The target is a bacterial DinB-like domain-containing protein, and the sequence used here may represent one domain of it. The binding site spans a helical surface rich in histidine and aromatic residues, together with neighboring loops. The binder is a helical miniprotein of 84 residues.

Target sequence: MRDKLEYIINDLTESFDGKPWYGDSVMKKLRTVNWKSVNEKVYGNKTTAVLLQHIINWRIFVIKKLQGDEVYDIIIDELNDWTPRIINNEREWEQMLQEISNTQSKILEQLGSFDDDLLDKLVPGKKYTFGPILRSVSQHDIYHLGQIAMLNTNAKT

Starting binder sequence: SNDSEDKEPELQEILVAILKQMVDDFKKTDNIAYKQFAANGMYRQSFQLKKNKKAIAMVEDILEKTKDEDLKKSIEKVLKELKQ

Backbone model:
């Protein structure tokens, strides 16, 4: 059965670049971001660019764990969790948008090869299963993307 | 029944770190709407952190320091869920 996994896949697809019922998708909002503002500090010392890099880091964690990597890990509050990122021109911002789009395509491709029993399998090298982490990482991504969207709207005014 | 921090401690540490980010966001803005957004995130996160002592302590701290009555009600919802 794939009903539970299909729900997660559909939620990830709709929220990222579909037409979610609650408003604009992640990519639609990110494409309206003024690249000249993405290095401005917004939550303490975190910038829009750093927030987006943090999202990418945790998406890469999911990708590597779905590939079965027992060794790869993110160490909370360290460099591969919160990575400095400075965007110097519009091309670099567009490359960053391509980076998160690539993570989305890769995650959906990987999830397409599993079924609902994935949610009860241990994450490689961990003592917890994929179900909670897939839901928590997605919720965490949506939270930070909501922050970016709110700040981008206010920065335009 | 399986929401204690003694079960799956490694996952609980990640979930606490995620909650902490929302608590920090709440603290680091004076904007009531941004504080409410953070509190809404905390509420969603609380369902996976029941009886977690670190989570309860962080939320109790911001409740004590919050004066806005609507924000206090939102934080009380988070705390009630965490204590179940």
């Amino acid at each position: 059965m794939r009903d539970k996994l299909e729900y997660i896949i559909n939620d990830l697809t709709e929220s990222f670049d579909g037409k979610p019922w609650y408003g604009d998708s992640v990519m639609k909002k990110l494409r309206t971001v003024n690249w000249k503002s993405v290095n401005e500090k917004v939550y303490g010392n975190k910038t829009t660019a750093v927030l987006l890099q943090h999202i990418i880091n945790w998406r890469i964690f999911v990708i590597k764990k779905l590939q079965g990597d027992e060794v790869y890990d993110i160490i909370i509050d360290e460099l591969n969790d919160w990575t400095p990122r400075i965007i110097n021109n519009e091309r670099e911002w567009e490359q960053m948008l391509q980076e998160i789009s690539n993570t989305q395509s890769k995650i959906l491709e990987q999830l397409g090869s599993f079924d609902d029993d994935l949610l009860d399998k241990l994450v490689p090298g961990k003592k917890y299963t994929f179900g909670p982490i897939l839901r928590s990482v997605s919720q965490h991504d949506i939270y930070h993307l909501g922050q970016i969207a709110m700040l981008n709207t206010n920065a335009k005014t | 029944s399986n929401d204690s921090e003694d079960k799956e401690p490694e996952l609980q540490e990640i979930l606490v770190a995620i909650l902490k980010q929302m608590v920090d966001d709440f603290k680091k803005t004076d904007n009531i709407a941004y504080k409410q957004f953070a509190a809404n995130g905390m509420y969603r996160q609380s369902f996976q952190l029941k009886k977690n002592k670190k989570a309860i302590a962080m939320v109790e701290d911001i409740l004590e320091k919050t004066k806005d009555e609507d924000l206090k009600k939102s934080i009380e919802k988070v705390l009630k869920e965490l204590k179940q």

All structures and binding effects described here are computational predictions, not measurements. Each candidate is made from, and compared with, the incumbent, meaning the best design up to that point.

## Candidate 1: Q21E

In helix 2 of the starting binder, Gln21 rests against target Trp82 and hydrogen-bonds to His140 and His144. The change Q21E is predicted to be strongly advantageous, and this candidate becomes the incumbent.

Glu21 keeps those contacts and adds a hydrogen bond to target His54. A carboxylate can accept hydrogen bonds through both oxygens, which probably suits the three clustered histidines better than an amide does. This apparently outweighs any repulsion from nearby target Asp81.

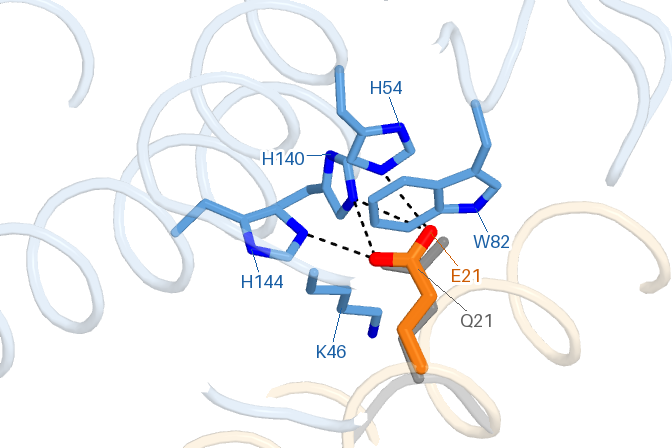
Q21E, with the old side chain in gray, the new one in orange, and target Lys46, His54, Trp82, His140 and His144 in blue. The close-ups each come from a single predicted structure, whose polar contacts are dashed; the text goes by what most predictions agree on, which may be fewer bonds.

## Candidate 2: Y34M

Y34M replaces a helix 3 tyrosine that lies against target Tyr43, Met150 and Leu151. It is predicted to be tolerated, without a clear gain, so the incumbent stays. Met34 reaches the same three residues, suggesting that this patch needs hydrophobic bulk more than an aromatic ring specifically.

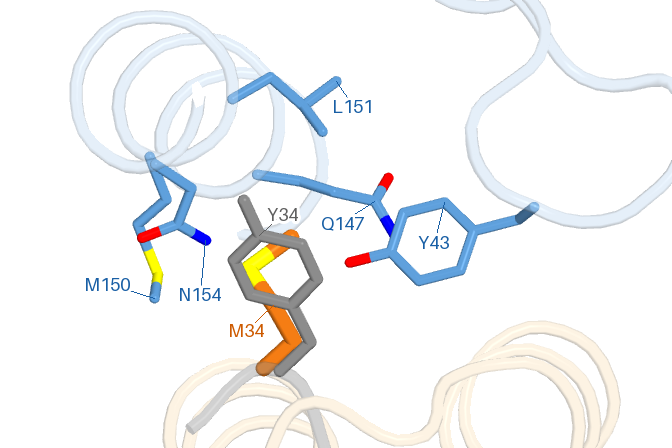
Y34M beside target Tyr43, Gln147, Met150, Leu151 and Asn154.

## Candidate 3: E8Q and E21Q

E8Q alters a binder loop residue that contacts target Tyr128, while E21Q restores the amide facing the target's three histidines. Together they are predicted to be severely damaging, and neither is kept.

Gln8 only grazes the target, and Gln21 retains its contact with target Trp82 but makes no histidine hydrogen bonds in this model. Candidate 1 points to position 21 as the likely main cause; the effect of E8Q is not isolated.

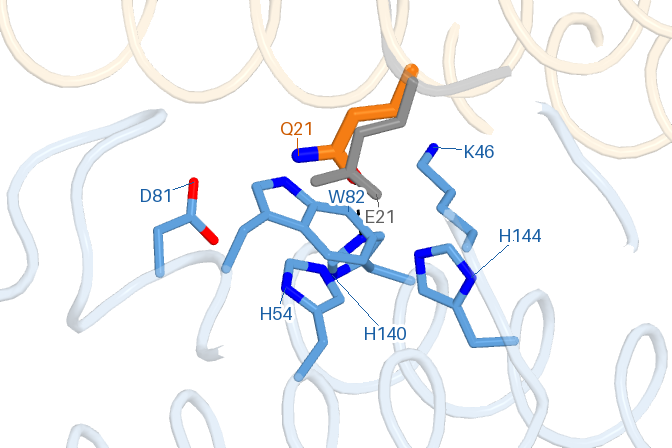
E21Q among target Lys46, His54, Asp81, Trp82, His140 and His144.

## Candidate 4: E21G

E21G removes the side chain that bonds to target His54, His140 and His144. The prediction is that this is highly damaging, and the incumbent keeps Glu21.

Gly21 has only a marginal contact with target Lys46. Binder Ile14 and Ile18 also lose their respective contacts with target Ile133 and His140. Loss of the polar anchor is the likely cause, perhaps compounded by glycine's low helix propensity.

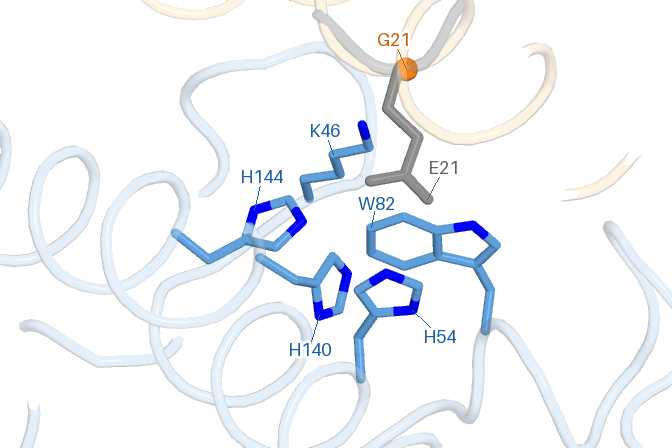
E21G with target Lys46, His54, Trp82, His140 and His144.

## Candidate 5: I18W

Binder Ile18, about one helical turn from Glu21, touches target His140 alone. Enlarging it through I18W is predicted to be advantageous, and the change is carried forward.

Trp18 spreads across target Trp58, Ser136, Val137 and His140. The broad indole ring plausibly fills space that isoleucine leaves open. Elsewhere, binder Gln48 gains a hydrogen bond to target Ser136, while binder Ile14 loses contact with target Tyr128.

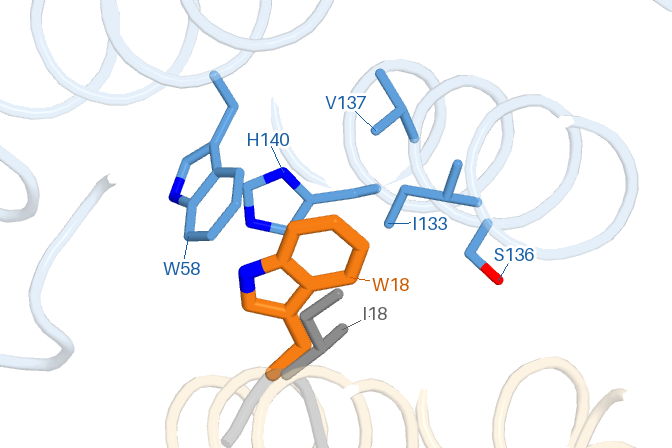
I18W with target Trp58, Ile133, Ser136, Val137 and His140.

## Candidate 6: F37H

F37H puts a polar ring in helix 3, where phenylalanine covers target Tyr143, Gly146, Gln147 and Met150. The exchange is predicted to be tolerated but does not displace the incumbent. His37 covers the same residues and adds hydrogen bonding to the target backbone at Tyr143 and Gln147. The cost of removing water from a polar ring may cancel that benefit.

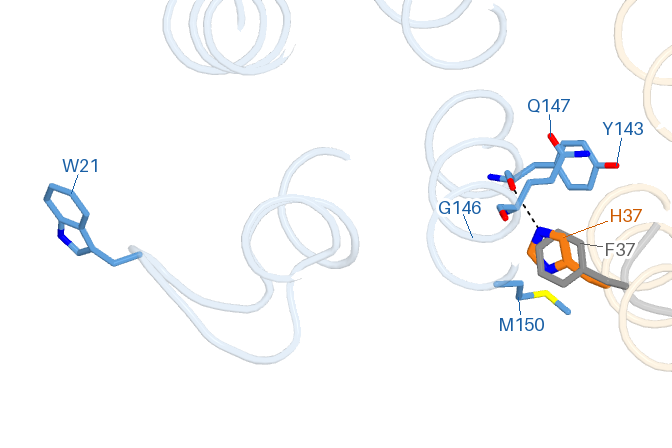
F37H near target Trp21, Tyr143, Gly146, Gln147 and Met150.

## Candidate 7: E10Q

Early in binder helix 2, Glu10 leans on target Tyr128, and E10Q removes its charge. The predicted effect is neutral, so Glu10 remains.

Gln10 contacts target Lys126, Lys127 and Tyr128 and hydrogen-bonds to the Lys127 backbone. Binder Asp3 also forms a salt bridge with target Arg135. These additions bring no clear advantage, and the charge at binder position 10 appears dispensable.

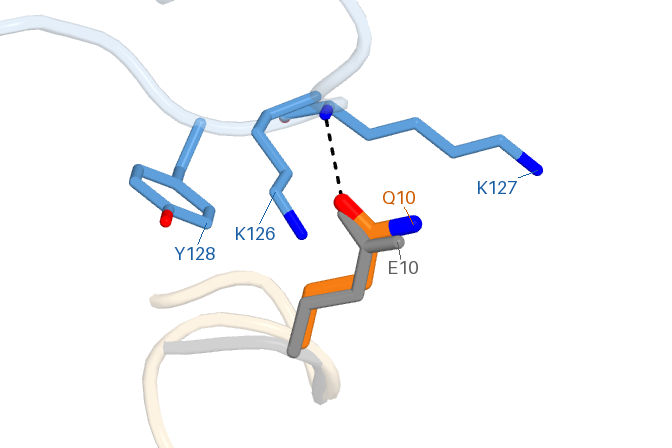
E10Q alongside target Lys126, Lys127 and Tyr128.

## Candidate 8: M22Y and D25K

M22Y and D25K both fall in helix 2. Binder Met22 contacts target Tyr143, while binder Asp25 lies against target Tyr43, forms a salt bridge with Lys46 and hydrogen-bonds to Tyr143 and Gln147. The pair is predicted to be damaging and is dropped.

Tyr22 touches target His140 and Tyr143. Lys25 contacts target Tyr43 and Gln147 and bonds to the Val42 backbone, but the aspartate's polar network is gone. Binder Thr29 and Tyr34 also lose contact with target Tyr43. Reversing the charge near target Lys46 is a plausible cause, although the two changes cannot be separated.

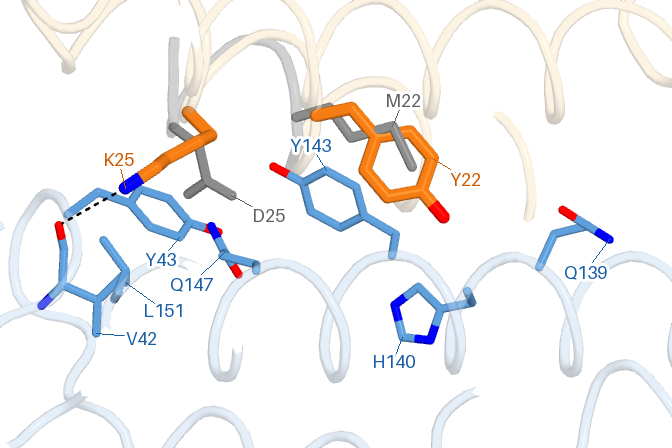
M22Y and D25K with target Val42, Tyr43, His140, Tyr143 and Gln147.

## Candidate 9: A38F

A38F adds a large ring in helix 3, where alanine only brushes target Tyr143. This change is predicted to be damaging, leaving the incumbent in place.

Phe38 reaches target Tyr43, Tyr143 and Met150, but binder Glu10, Glu21 and Lys28 lose their packing against target Tyr128, His54 and Tyr43, respectively. The added bulk may act as a wedge that shifts helix 2 from its preferred position.

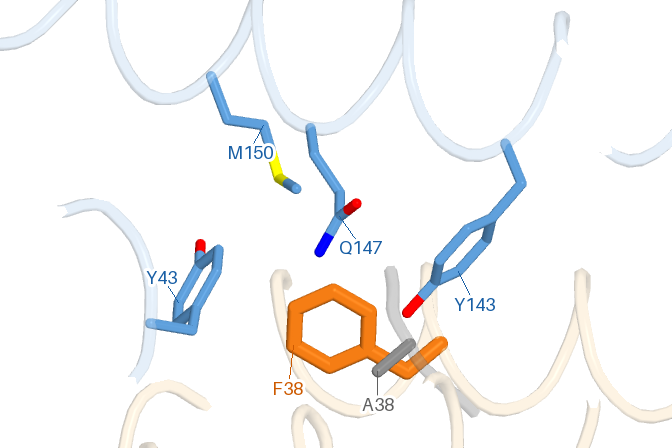
A38F beside target Tyr43, Tyr143, Gln147 and Met150.

## Candidate 10: E5R

E5R reverses the charge of a helix 1 residue that makes glancing contact with target Thr129 and Pro132. The reversal is predicted to be tolerated, with no clear benefit, and is not adopted. Arg5 settles against target Thr129, a contact probably too peripheral to matter much.

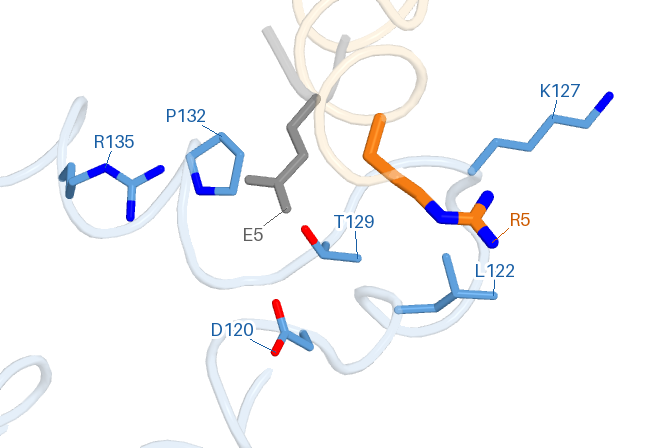
E5R near target Asp120, Thr129, Pro132 and Arg135.

## Candidate 11: E5M

With E5M, the same glutamate at the edge of target Thr129 and Pro132 gives way to a hydrophobic side chain. The incumbent holds, as the change is predicted to be neutral. Met5 lies against target Tyr128 and Thr129. Acidic, basic and nonpolar residues fare alike here, suggesting little chemical preference.

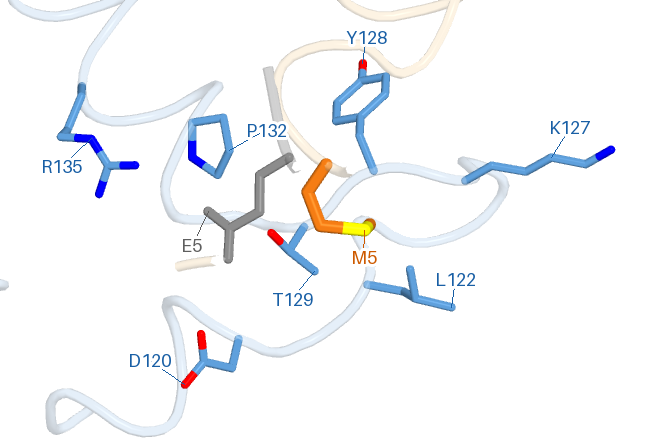
E5M near target Lys127, Tyr128, Thr129, Pro132 and Arg135.

## Candidate 12: S1D

S1D places an acid at the binder's N-terminus, where serine has no persistent contact with the target. It is predicted to make essentially no difference and is not retained. Asp1 likewise finds no stable partner, which probably explains the result.

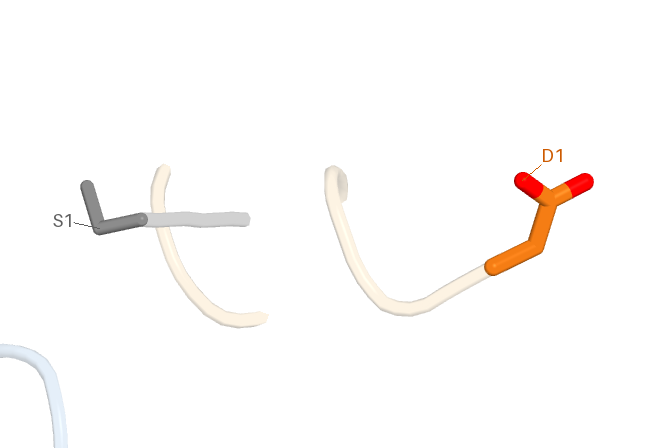
S1D, with the old binder laid onto the new pose and no target residue close enough to be drawn.

## Candidate 13: D6Y and Q48K

D6Y replaces a helix 1 aspartate that scarcely reaches target Pro132, and Q48K replaces a helix 3 glutamine that hydrogen-bonds to target Ser136. The combination is predicted to be advantageous, and both changes enter the incumbent.

Tyr6 rests on target Pro132 and hydrogen-bonds to Arg135. Lys48 gives up the glutamine's hydrogen bond and only skims target Arg135, Ser136 and Gln139. Aromatic rings often pack well against proline, which offers one explanation, but neither change is tested alone and the credit belongs to the pair.

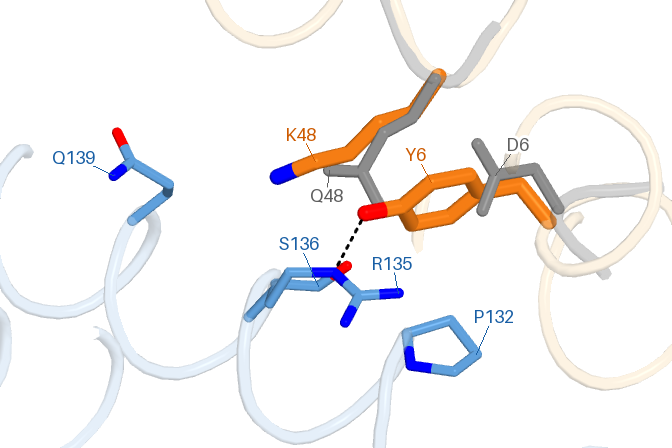
D6Y and Q48K with target Pro132, Arg135, Ser136 and Gln139.

## Candidate 14: E21T

E21T substitutes a short, branched residue for the glutamate bonded to target His54, His140 and His144. A damaging effect is predicted, so Glu21 stays.

Thr21 touches only target Trp82 and is probably too short to bridge the histidines. Binder Trp18 also loses contact with target Trp58 and Val137, and binder Tyr6 loses its bond to target Arg135. The glutamate may therefore help seat other parts of the interface.

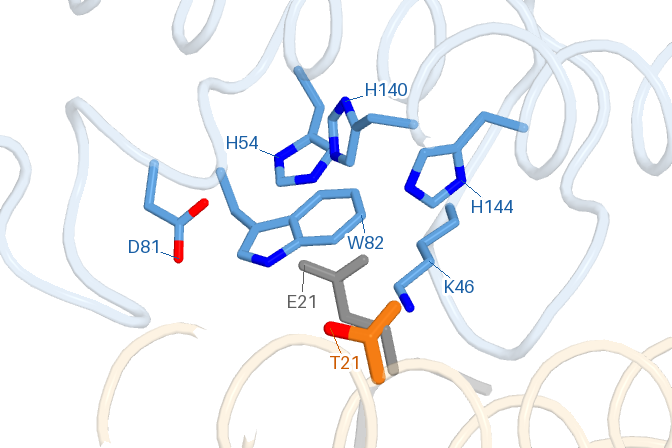
E21T among target Lys46, His54, Asp81, Trp82, His140 and His144.

## Candidate 15: W18L and K48Y

W18L shrinks the residue spanning target Trp58, Ser136, Val137 and His140, while K48Y replaces a lysine loosely adjoining target Arg135, Ser136 and Gln139. These changes are predicted to be damaging in combination, and the incumbent is unchanged.

Leu18 keeps only target Ser136 and His140, Tyr48 makes little contact, and binder Tyr6 no longer bonds to target Arg135. Reduced packing at position 18 would agree with candidate 5, although a contribution from K48Y cannot be excluded.

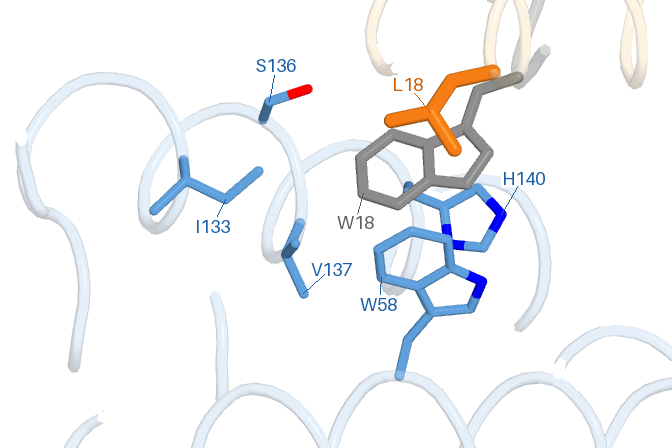
W18L with target Trp58, Ile133, Ser136, Val137 and His140.

## Overall design and target preferences

The best design is candidate 13, which carries D6Y, I18W, Q21E and Q48K. Together these changes are predicted to be strongly advantageous relative to the start, and the interface is modelled with confidence.

Final binder sequence: SNDSEYKEPELQEILVAWLKEMVDDFKKTDNIAYKQFAANGMYRQSFKLKKNKKAIAMVEDILEKTKDEDLKKSIEKVLKELKQ

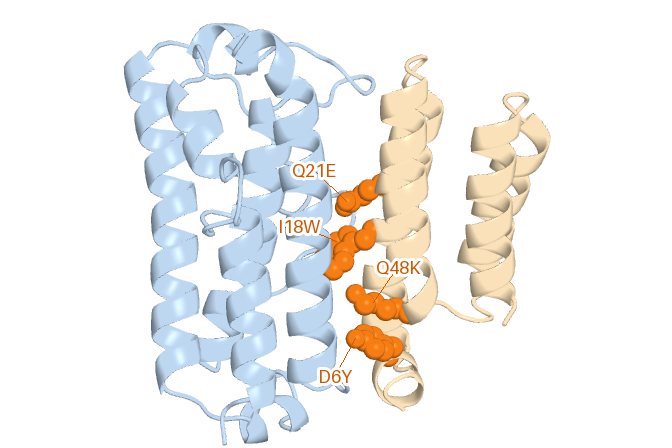
The final complex, with the target in pale blue, the binder in pale orange and the side chains that differ from the start as orange spheres.

The predictions favor an interface built around binder helix 2. The clearest preference is for glutamate at position 21, facing target His54, His140 and His144. Next comes a large aromatic side chain at position 18, where tryptophan extends to target Trp58 and Val137. Met22 and Asp25 are favored over the tyrosine and lysine pair, with the acid engaging target Lys46, Tyr143 and Gln147.

Around this core, binder positions 34 and 37 cover the patch surrounding target Met150. The former accepts tyrosine or methionine, and the latter phenylalanine or histidine. Binder Tyr6, against target Pro132, is favored together with Lys48, whereas positions 1, 5 and 10 appear permissive. The predictions argue against glutamine, threonine or glycine at position 21, a smaller aliphatic residue at position 18, a bulky ring at position 38 and, more tentatively, a positive charge at position 25.